The binder lies along a helical surface of its target, a helix-turn-helix transcriptional regulator from Pseudomonadota, a class of protein that typically binds DNA. The covered surface has a greasy strip of leucine, alanine and aromatic side chains, bordered by basic and acidic residues, with the target's flexible N-terminus at one edge.

Target sequence: MKLSKALKAFAERAKESDTYWVERAKLDFAQGLEEQRIRAGMTYAAIAEKLGTSAAYISKVFRGDANLTIESMVKLARSTDSKVSIQIVNEKFDAQRWANTISAQAKSVPVQAIRTPTVVRIDKYRQNDDAPRAA

Starting binder, a 90-residue minibinder: MTEEEEERLERKMEEAFELMEKGYKEPSSEARMFAMVFILVLDILEAMDEEEVDPNDPDVKLNLRILRAFRSGNLPEGPEKVMEVLRENQ

In silico complex, binder last:
Amino acid sequence: MKLSKALKAFAERAKESDTYWVERAKLDFAQGLEEQRIRAGMTYAAIAEKLGTSAAYISKVFRGDANLTIESMVKLARSTDSKVSIQIVNEKFDAQRWANTISAQAKSVPVQAIRTPTVVRIDKYRQNDDAPRAA
Amino acid sequence: MTEEEEERLERKMEEAFELMEKGYKEPSSEARMFAMVFILVLDILEAMDEEEVDPNDPDVKLNLRILRAFRSGNLPEGPEKVMEVLRENQ
Repeated sequence: MKLSKALKAFAERAKESDTYWVERAKLDFAQGLEEQRIRAGMTYAAIAEKLGTSAAYISKVFRGDANLTIESMVKLARSTDSKVSIQIVNEKFDAQRWANTISAQAKSVPVQAIRTPTVVRIDKYRQNDDAPRAA
Repeated sequence: MTEEEEERLERKMEEAFELMEKGYKEPSSEARMFAMVFILVLDILEAMDEEEVDPNDPDVKLNLRILRAFRSGNLPEGPEKVMEVLRENQ
């Protein structure tokens, strides 16, 4: 599907907003934390108990609705046997595009990133907990 | 997508963006839902603009249903209602 010039311009304008990037970062952290929760086989209740906090707080975190401190992010990650790794990159940095550009220069052909076609996996935006609870 | 459908989508995107911006300063459950929906719809639009996608991929079909529901004026009224709309448009 091809976006119109108007929609493309809107998308660029939206990405000039600090609010957009704050909400994106909160959502991205929640999604990564959810992946680690599932890998660790933990329920939301188990995380809340391990951290000595409320189920309401944990629910807020996993919805991407908490403006977390670095300390809180670290504690949440460690509760799922994971760790926080932070990178601050140039706004136009694209590690996958960078790697593909190097390969394409050897072939003299512009290569769309070797990444699979981008498809948004809706499950990352769900807030449901399908895992059985642990008391 | 027709010109009318695209214009409607643009209006809905602008509405959701404005509510996300307001919700950063004045938090509410409605504003939080608009932020999530805005980011989701923007991700879908950009992903489909860059590449041809497999029309048989279940996630692609779901993405298109989400776009259609959003464009049709199904703005979030609350977390449960948004999830109902998304599930019913599968």

In the starting design, helices 1 and 2 did most of the work. The binder's F17 and F38 met the target's F10 and A14, and its I39 lay among the target's Y20, E23, R24 and L27. Charged pairs framed this core: the binder's D49 with the target's K8, E46 with K15, and R32 with D65. Everything here is computed, not measured: the structures are models, and each change was judged by how well a model rated the resulting interface.

## Step 1: E14->K/V53->T

The first step changed E14->K on helix 1 and V53->T in a loop. The pair was computed to be favorable and became the running best. E14 had rested on the target's F10; K14 did too, but now sat near the target's R13, a like charge that should not help. At position 53, a faint contact with the target's V119 became a faint one with T118. These contacts don't explain the gain, and the two changes were not separated.

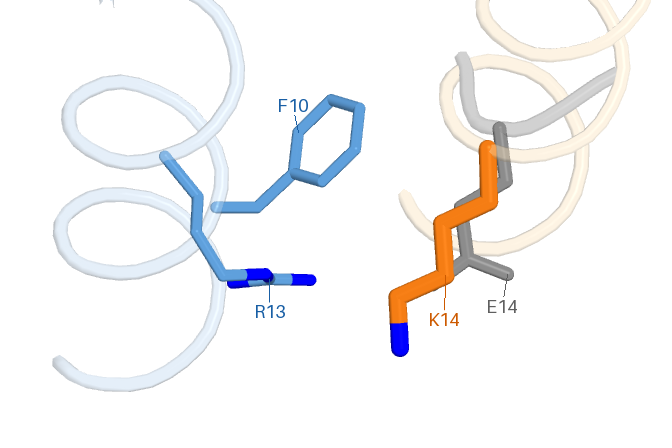
E14->K in close-up, with the old side chain in gray, the new one in orange and the target's F10 and R13 in blue. Throughout, dashed lines are the polar contacts of just the one model drawn; the discussion ignores those that don't recur across predictions.

## Step 2: E10->Q/R32->M

This step changed E10->Q on helix 1 and R32->M on helix 2. The pair was predicted to destabilize the complex strongly, so the running best stayed as it was. E10 had touched the target's A6 and L7, while R32 had formed a salt bridge with the target's D65. The model found no reliable placement for the variant, so its new contacts can't be read. One likely factor is that methionine, being uncharged, cannot replace that salt bridge.

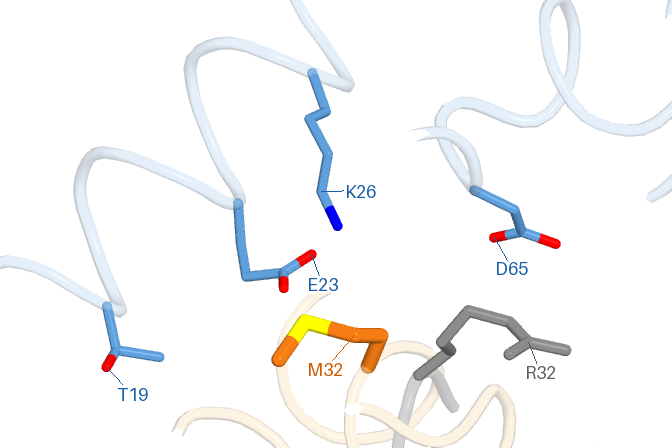
R32->M laid onto the earlier design's pose, with the target's T19, E23, K26 and D65.

## Step 3: E10->L/Y24->R/E50->D

Here E10->L and Y24->R altered helix 1, and E50->D altered a loop. Together they outperformed the running best in silico and replaced it. L10 kept E10's contacts with the target's A6 and L7 and added F10, a setting that probably suits a greasy side chain better than an acid. R24 kept Tyr24's contact with the target's T19 but lost V22. Around position 50, the backbones of D50 and E51 gained hydrogen bonds with the backbone of the target's M1, while the binder's own M1 lost its contact there. The gain belongs to the set, not to any one change.

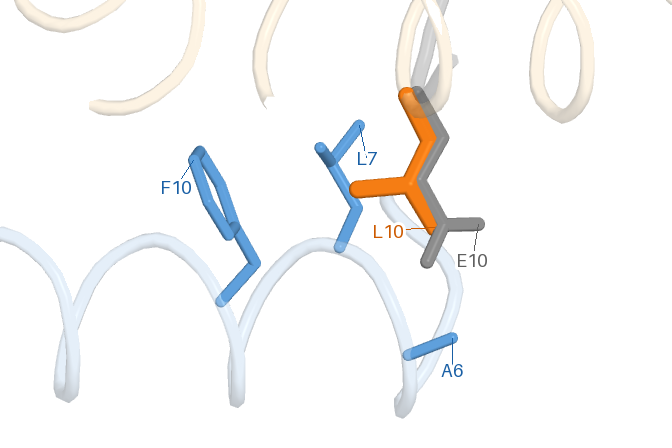
E10->L in close-up, with the target's A6, L7 and F10.

## Step 4: R32->K/N63->H

The next changes were R32->K on helix 2 and N63->H on helix 3. Their predicted effect was positive, and the new design was carried forward as the running best. R32 had paired with the target's D65 while sitting near R63, a like charge. K32 instead formed a salt bridge with the target's E23 and a side-chain hydrogen bond to the backbone of G64, still touching D65.

N63 had touched the target's V119 and V120, with a hydrogen bond to the backbone of V120. H63 met W98 instead, plausibly a good match between aromatic rings. The whole pose shifted: the binder's I44 and A47 also reached W98, and D43 gained a salt bridge with R97, while M36, L40 and D43 gave up contacts with Y125.

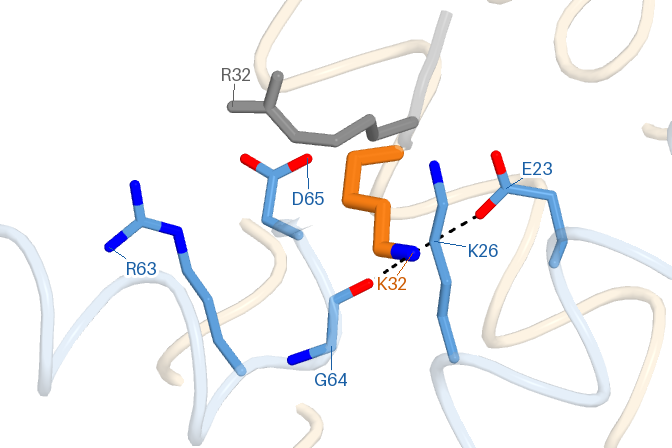
R32->K in close-up, with the target's E23, K26, R63, G64 and D65.

## Step 5: M13->F/M20->E/M48->F

Three methionines changed: M13->F and M20->E on helix 1, and M48->F on helix 2. The trio was computed to be highly unfavorable and was not kept. M13 had touched the target's F10, M20 had covered T19, Y20 and E23, and M48 had met the target's M1, partly through a backbone hydrogen bond. The variant had no dependable pose. A likely contributor is E20, which would put a negative charge near the target's own E23 and remove a greasy contact.

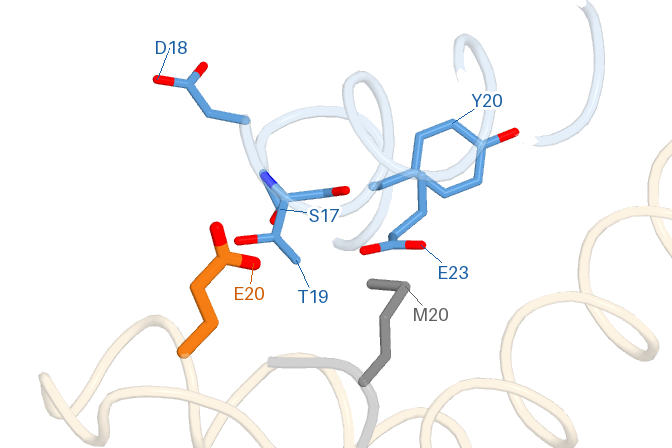
M20->E laid onto the earlier design's pose, with the target's S17, D18, T19, Y20 and E23.

## Step 6: E21->D/D57->S

This step made two small changes, E21->D on helix 1 and D57->S in a loop. The variant nevertheless underperformed in silico by a wide margin, and the running best was retained. E21 had made a hydrogen bond to the target's S17; D57 had only brushed W98 and K124. Aspartate keeps the acid but is shorter, so it may not have reached S17 as well. With no trustworthy pose for the variant, the size of the drop remains unexplained.

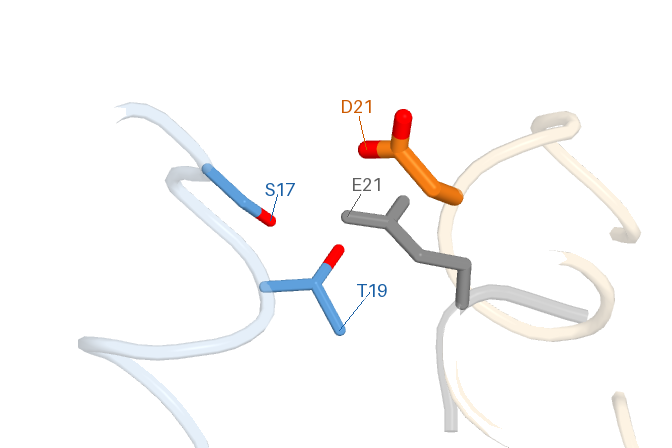
E21->D laid onto the earlier design's pose, with the target's S17 and T19.

## Step 7: F17->T/R24->M

Both changes were on helix 1: F17->T and R24->M. They were predicted to destabilize the complex strongly, so neither was carried forward. F17 had spanned the target's F10, A14 and S17; T17 kept only F10. M24 actually gained ground, touching T19 and V22 where R24 had only grazed T19. The pose shifted, and the binder's M20 lost its contacts with Y20 and E23. The smaller, more polar threonine probably left the greasy patch poorly covered.

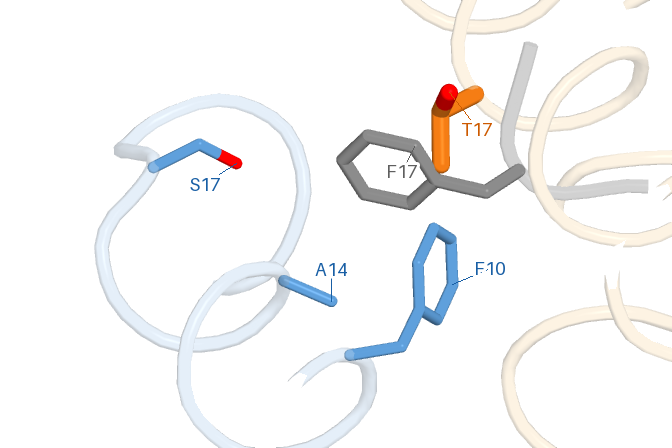
F17->T in close-up, with the target's F10, A14 and S17.

## Step 8: L10->F/L40->M

L10->F on helix 1 was tried with L40->M on helix 2. The predicted effect was negative, and the running best stood. F10 on the binder touched the target's A6, L7 and F10, slightly more than L10 had. M40, however, lost L40's contact with the target's L27. Elsewhere, K32 no longer touched G64, and M48 lost its backbone hydrogen bond with M1. Those losses may outweigh the extra contact at position 10, though the step can't say which change caused them.

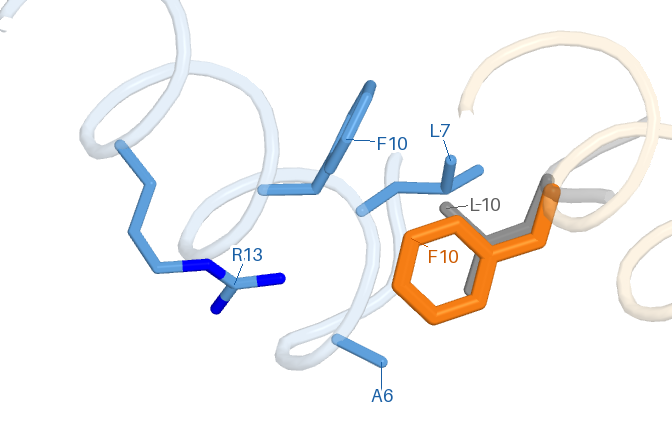
L10->F in close-up, with the target's A6, L7, F10 and R13.

## Step 9: A35->L/M36->L

Two neighbors on helix 2 changed, A35->L and M36->L. The result was computed to be very unfavorable, and the design reverted to the running best. A35 had sat against the target's E23, while M36 had made only marginal contact with L27 and R63. No believable pose emerged for the variant. Leucine is much bulkier than alanine, so crowding at position 35 is a reasonable suspicion, but not one the contacts can confirm.

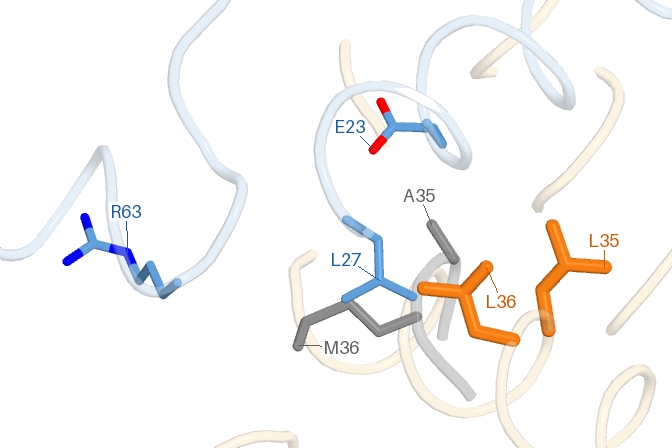
A35->L and M36->L laid onto the earlier design's pose, with the target's E23, L27 and R63.

## Step 10: M20->K/L40->K

This step placed lysines on two helices, M20->K and L40->K. It strongly underperformed the running best in silico and was set aside. M20 had covered the target's T19, Y20 and E23, and L40 had rested on L27. The model gave no reliable placement for the lysines. Both changes swapped a greasy side chain for a charged one, which probably cost more than any attraction between K20 and the target's E23 could repay.

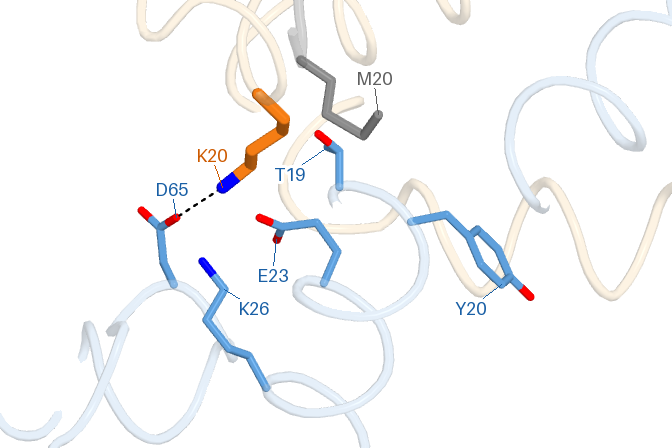
M20->K in close-up, with the target's T19, Y20, E23, K26 and D65.

## Step 11: K32->E/D49->F/E52->H

The changes were K32->E and D49->F on helix 2, and E52->H in a loop. Their combined predicted effect was strongly negative, leaving the running best in place. E32 paired with the target's R63 but sat near D65, a like charge, and lost K32's links to E23 and G64. F49 touched L7 and K8, but D49's salt bridge with K8 was gone, as were its hydrogen bonds to the N-terminal stretch. H52 lost E52's hydrogen bond to Q96. Removing the acid beside K8 was probably costly, though the pose also shifted and three changes were mixed.

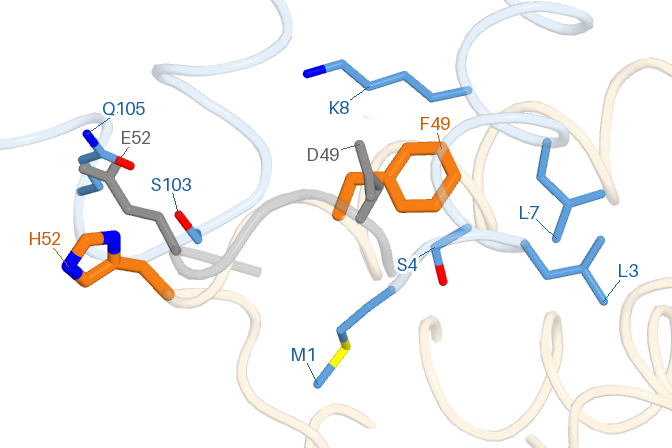
D49->F and E52->H in close-up, with the target's M1, L3, S4, L7, K8, S103 and Q105.

## Step 12: F17->W/E21->Q/D59->L

F17->W and E21->Q on helix 1 were combined with D59->L on helix 3. The trio was predicted to destabilize the complex, and the running best did not change. W17 kept all of F17's contacts and added the target's Y20. Q21 exchanged a hydrogen bond to S17 for one to T19. L59 still touched W98 but lost D59's hydrogen bond there and its salt bridge with R97. An uncharged leucine cannot make that pairing, which may account for part of the decline.

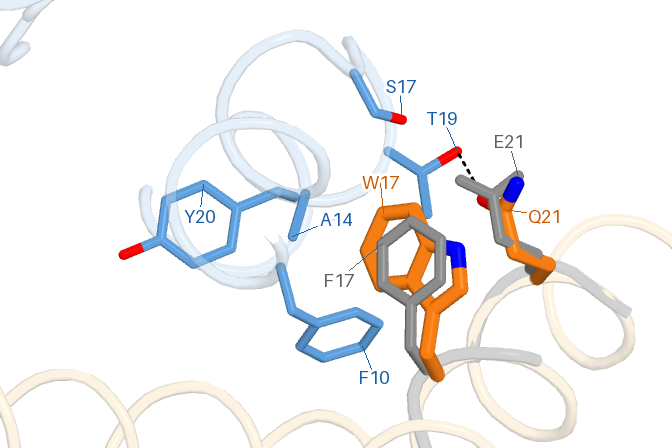
F17->W and E21->Q in close-up, with the target's F10, A14, S17, T19 and Y20.

## Step 13: M20->A/D49->H

M20->A on helix 1 was paired with D49->H on helix 2. The computed result was highly unfavorable, so the previous design remained the running best. M20 had covered the target's T19, Y20 and E23. D49 had combined a salt bridge with K8, a side-chain hydrogen bond to the backbone of L3, and backbone hydrogen bonds to M1 and K2. The variant's pose could not be trusted. It likely suffered from less greasy surface at 20, a lost acid at 49, or both.

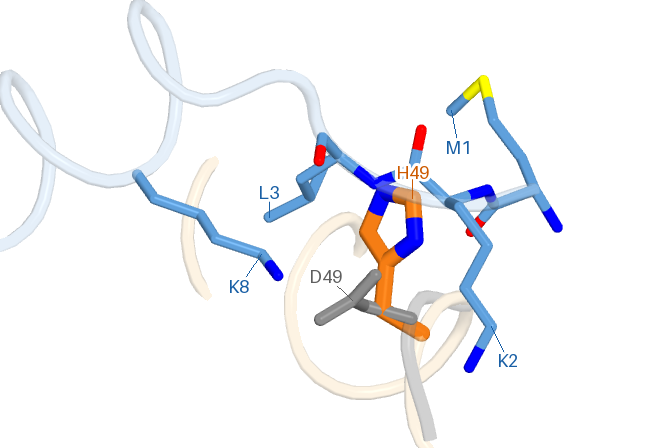
D49->H laid onto the earlier design's pose, with the target's M1, K2, L3 and K8.

## Step 14: I39->T/D43->E/D54->T

Helix 2 took I39->T and D43->E, and the following loop took D54->T. The set fell far behind the running best in silico and was dropped. I39 had nestled among the target's Y20, E23, R24 and L27; D43 had bridged R24 and R97; D54 had shared a backbone hydrogen bond with W98 and touched N100. Again there was no confident new arrangement to inspect. Since D43->E preserved the charge, the loss of greasy bulk at 39 is a more natural suspect, but it was not tested alone.

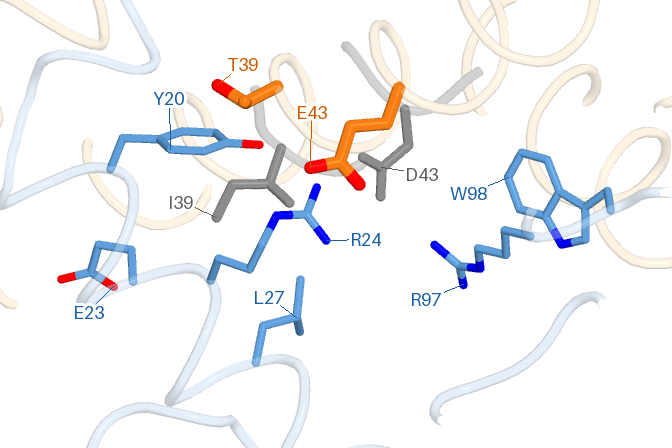
I39->T and D43->E laid onto the earlier design's pose, with the target's Y20, E23, R24, L27, R97 and W98.

## Step 15: A35->V/F38->Y/L45->I

Three helix 2 changes came together: A35->V, F38->Y and L45->I. They were predicted to be strongly destabilizing and were not adopted. The binder took up a different pose. V35 met the target's F10 rather than E23, Y38 touched only L7 where F38 had met F10, A14 and Y20, and I45 kept L3 while adding M1. Tyrosine's polar hydroxyl may fit this greasy patch poorly, but a changed pose blurs any single cause.

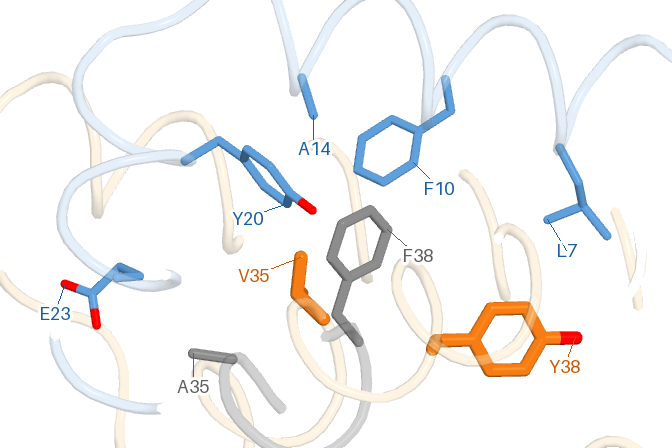
F38->Y and A35->V in close-up, with the target's L7, F10, A14, Y20 and E23.

## Step 16: F38->L/D57->S/R87->Q

This step joined F38->L on helix 2, D57->S in a loop and R87->Q on helix 4. The predicted effect was negative, and the running best was kept. L38 held on to the target's F10 but lost A14 and Y20. Q87 still touched E34, without R87's salt bridge there or its hydrogen bond to Y44. S57 made no steady contact. The pose shift also cost D43 its link to R97 and I44 its contact with W98. Neutral glutamine cannot form a salt bridge, one probable part of the loss.

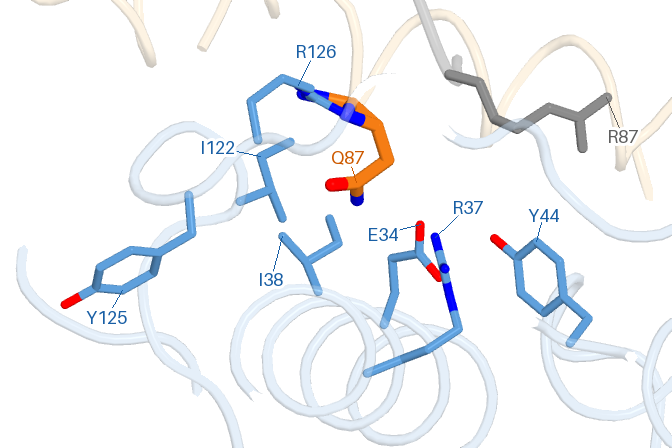
R87->Q in close-up, with the target's E34, R37, I38, Y44, I122, Y125 and R126.

## Step 17: E6->F/I39->Q/L40->Y

E6->F on helix 1 was tried with I39->Q and L40->Y on helix 2. The variant was computed to be much less favorable than the running best, which remained unchanged. E6 had made a hydrogen bond to the target's S4 and touched L7; I39 had filled the space around Y20, E23, R24 and L27; L40 had rested on L27. The model could not place the variant reliably. Putting polar glutamine in I39's greasy setting was probably unhelpful.

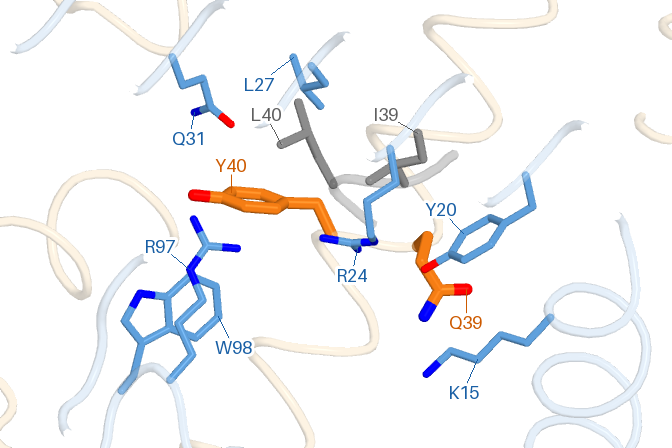
I39->Q and L40->Y laid onto the earlier design's pose, with the target's K15, Y20, R24, L27, Q31, R97 and W98.

## Step 18: R24->W/D43->N/T53->S

The changes were R24->W on helix 1, D43->N on helix 2 and T53->S in a loop. Together they underperformed badly in silico, and the running best held. W24 gained firm contact with the target's T19 and V22. N43 touched W98 but lost D43's salt bridges with the target's R24 and R97, as expected for a neutral side chain. S53 lost a faint contact with W98. The binder's I44 and D54 also lost their links to W98, so the added surface at 24 did not rescue the set.

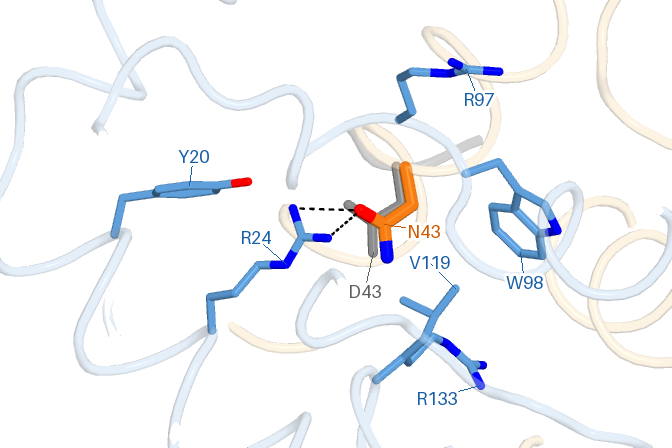
D43->N in close-up, with the target's Y20, R24, R97, W98, V119 and R133.

## What this target wants from a binder

The overall best was the design reached in step 4. It differs from the start by E10->L, E14->K, Y24->R, R32->K, E50->D, V53->T and N63->H, and is predicted to be far better than the start.

Final binder: MTEEEEERLLRKMKEAFELMEKGRKEPSSEAKMFAMVFILVLDILEAMDDEETDPNDPDVKLHLRILRAFRSGNLPEGPEKVMEVLRENQ

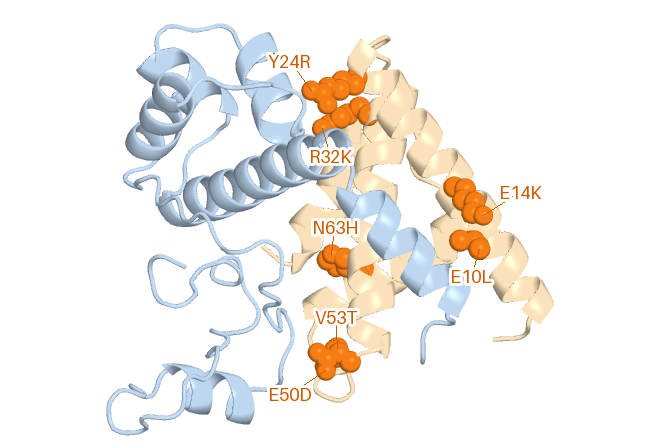
The whole final complex, with the target in pale blue, the binder in pale orange and the side chains that differ from the start as orange spheres.

Every step mixed at least two changes, so these lessons are leanings, not proofs. The predictions favor a greasy core: leucine at 10, phenylalanine at 17 and 38, methionine at 20, isoleucine at 39 and leucine at 40. These face the target's strip from A6 to L27. Polar or charged replacements there always came with losses, but so did some greasy ones, so shape may matter as well. Position 35 appears to favor small alanine.

Around the core, charge should oppose charge. The predictions favor acids at 43 and 59 near the target's R97, an acid at 49 beside K8, and arginine at 87 facing E34. At 32 they favor a basic residue, with lysine reaching E23 and G64. Glutamate at 21 also looks worth keeping. H63, tried only once, appears to suit W98.

What to avoid, on this evidence, is neutralizing those charged positions, putting polar groups into the greasy strip, or judging a change by added contact alone. W17, M24 and W24 all touched more of the target, yet each belonged to a set predicted to be worse.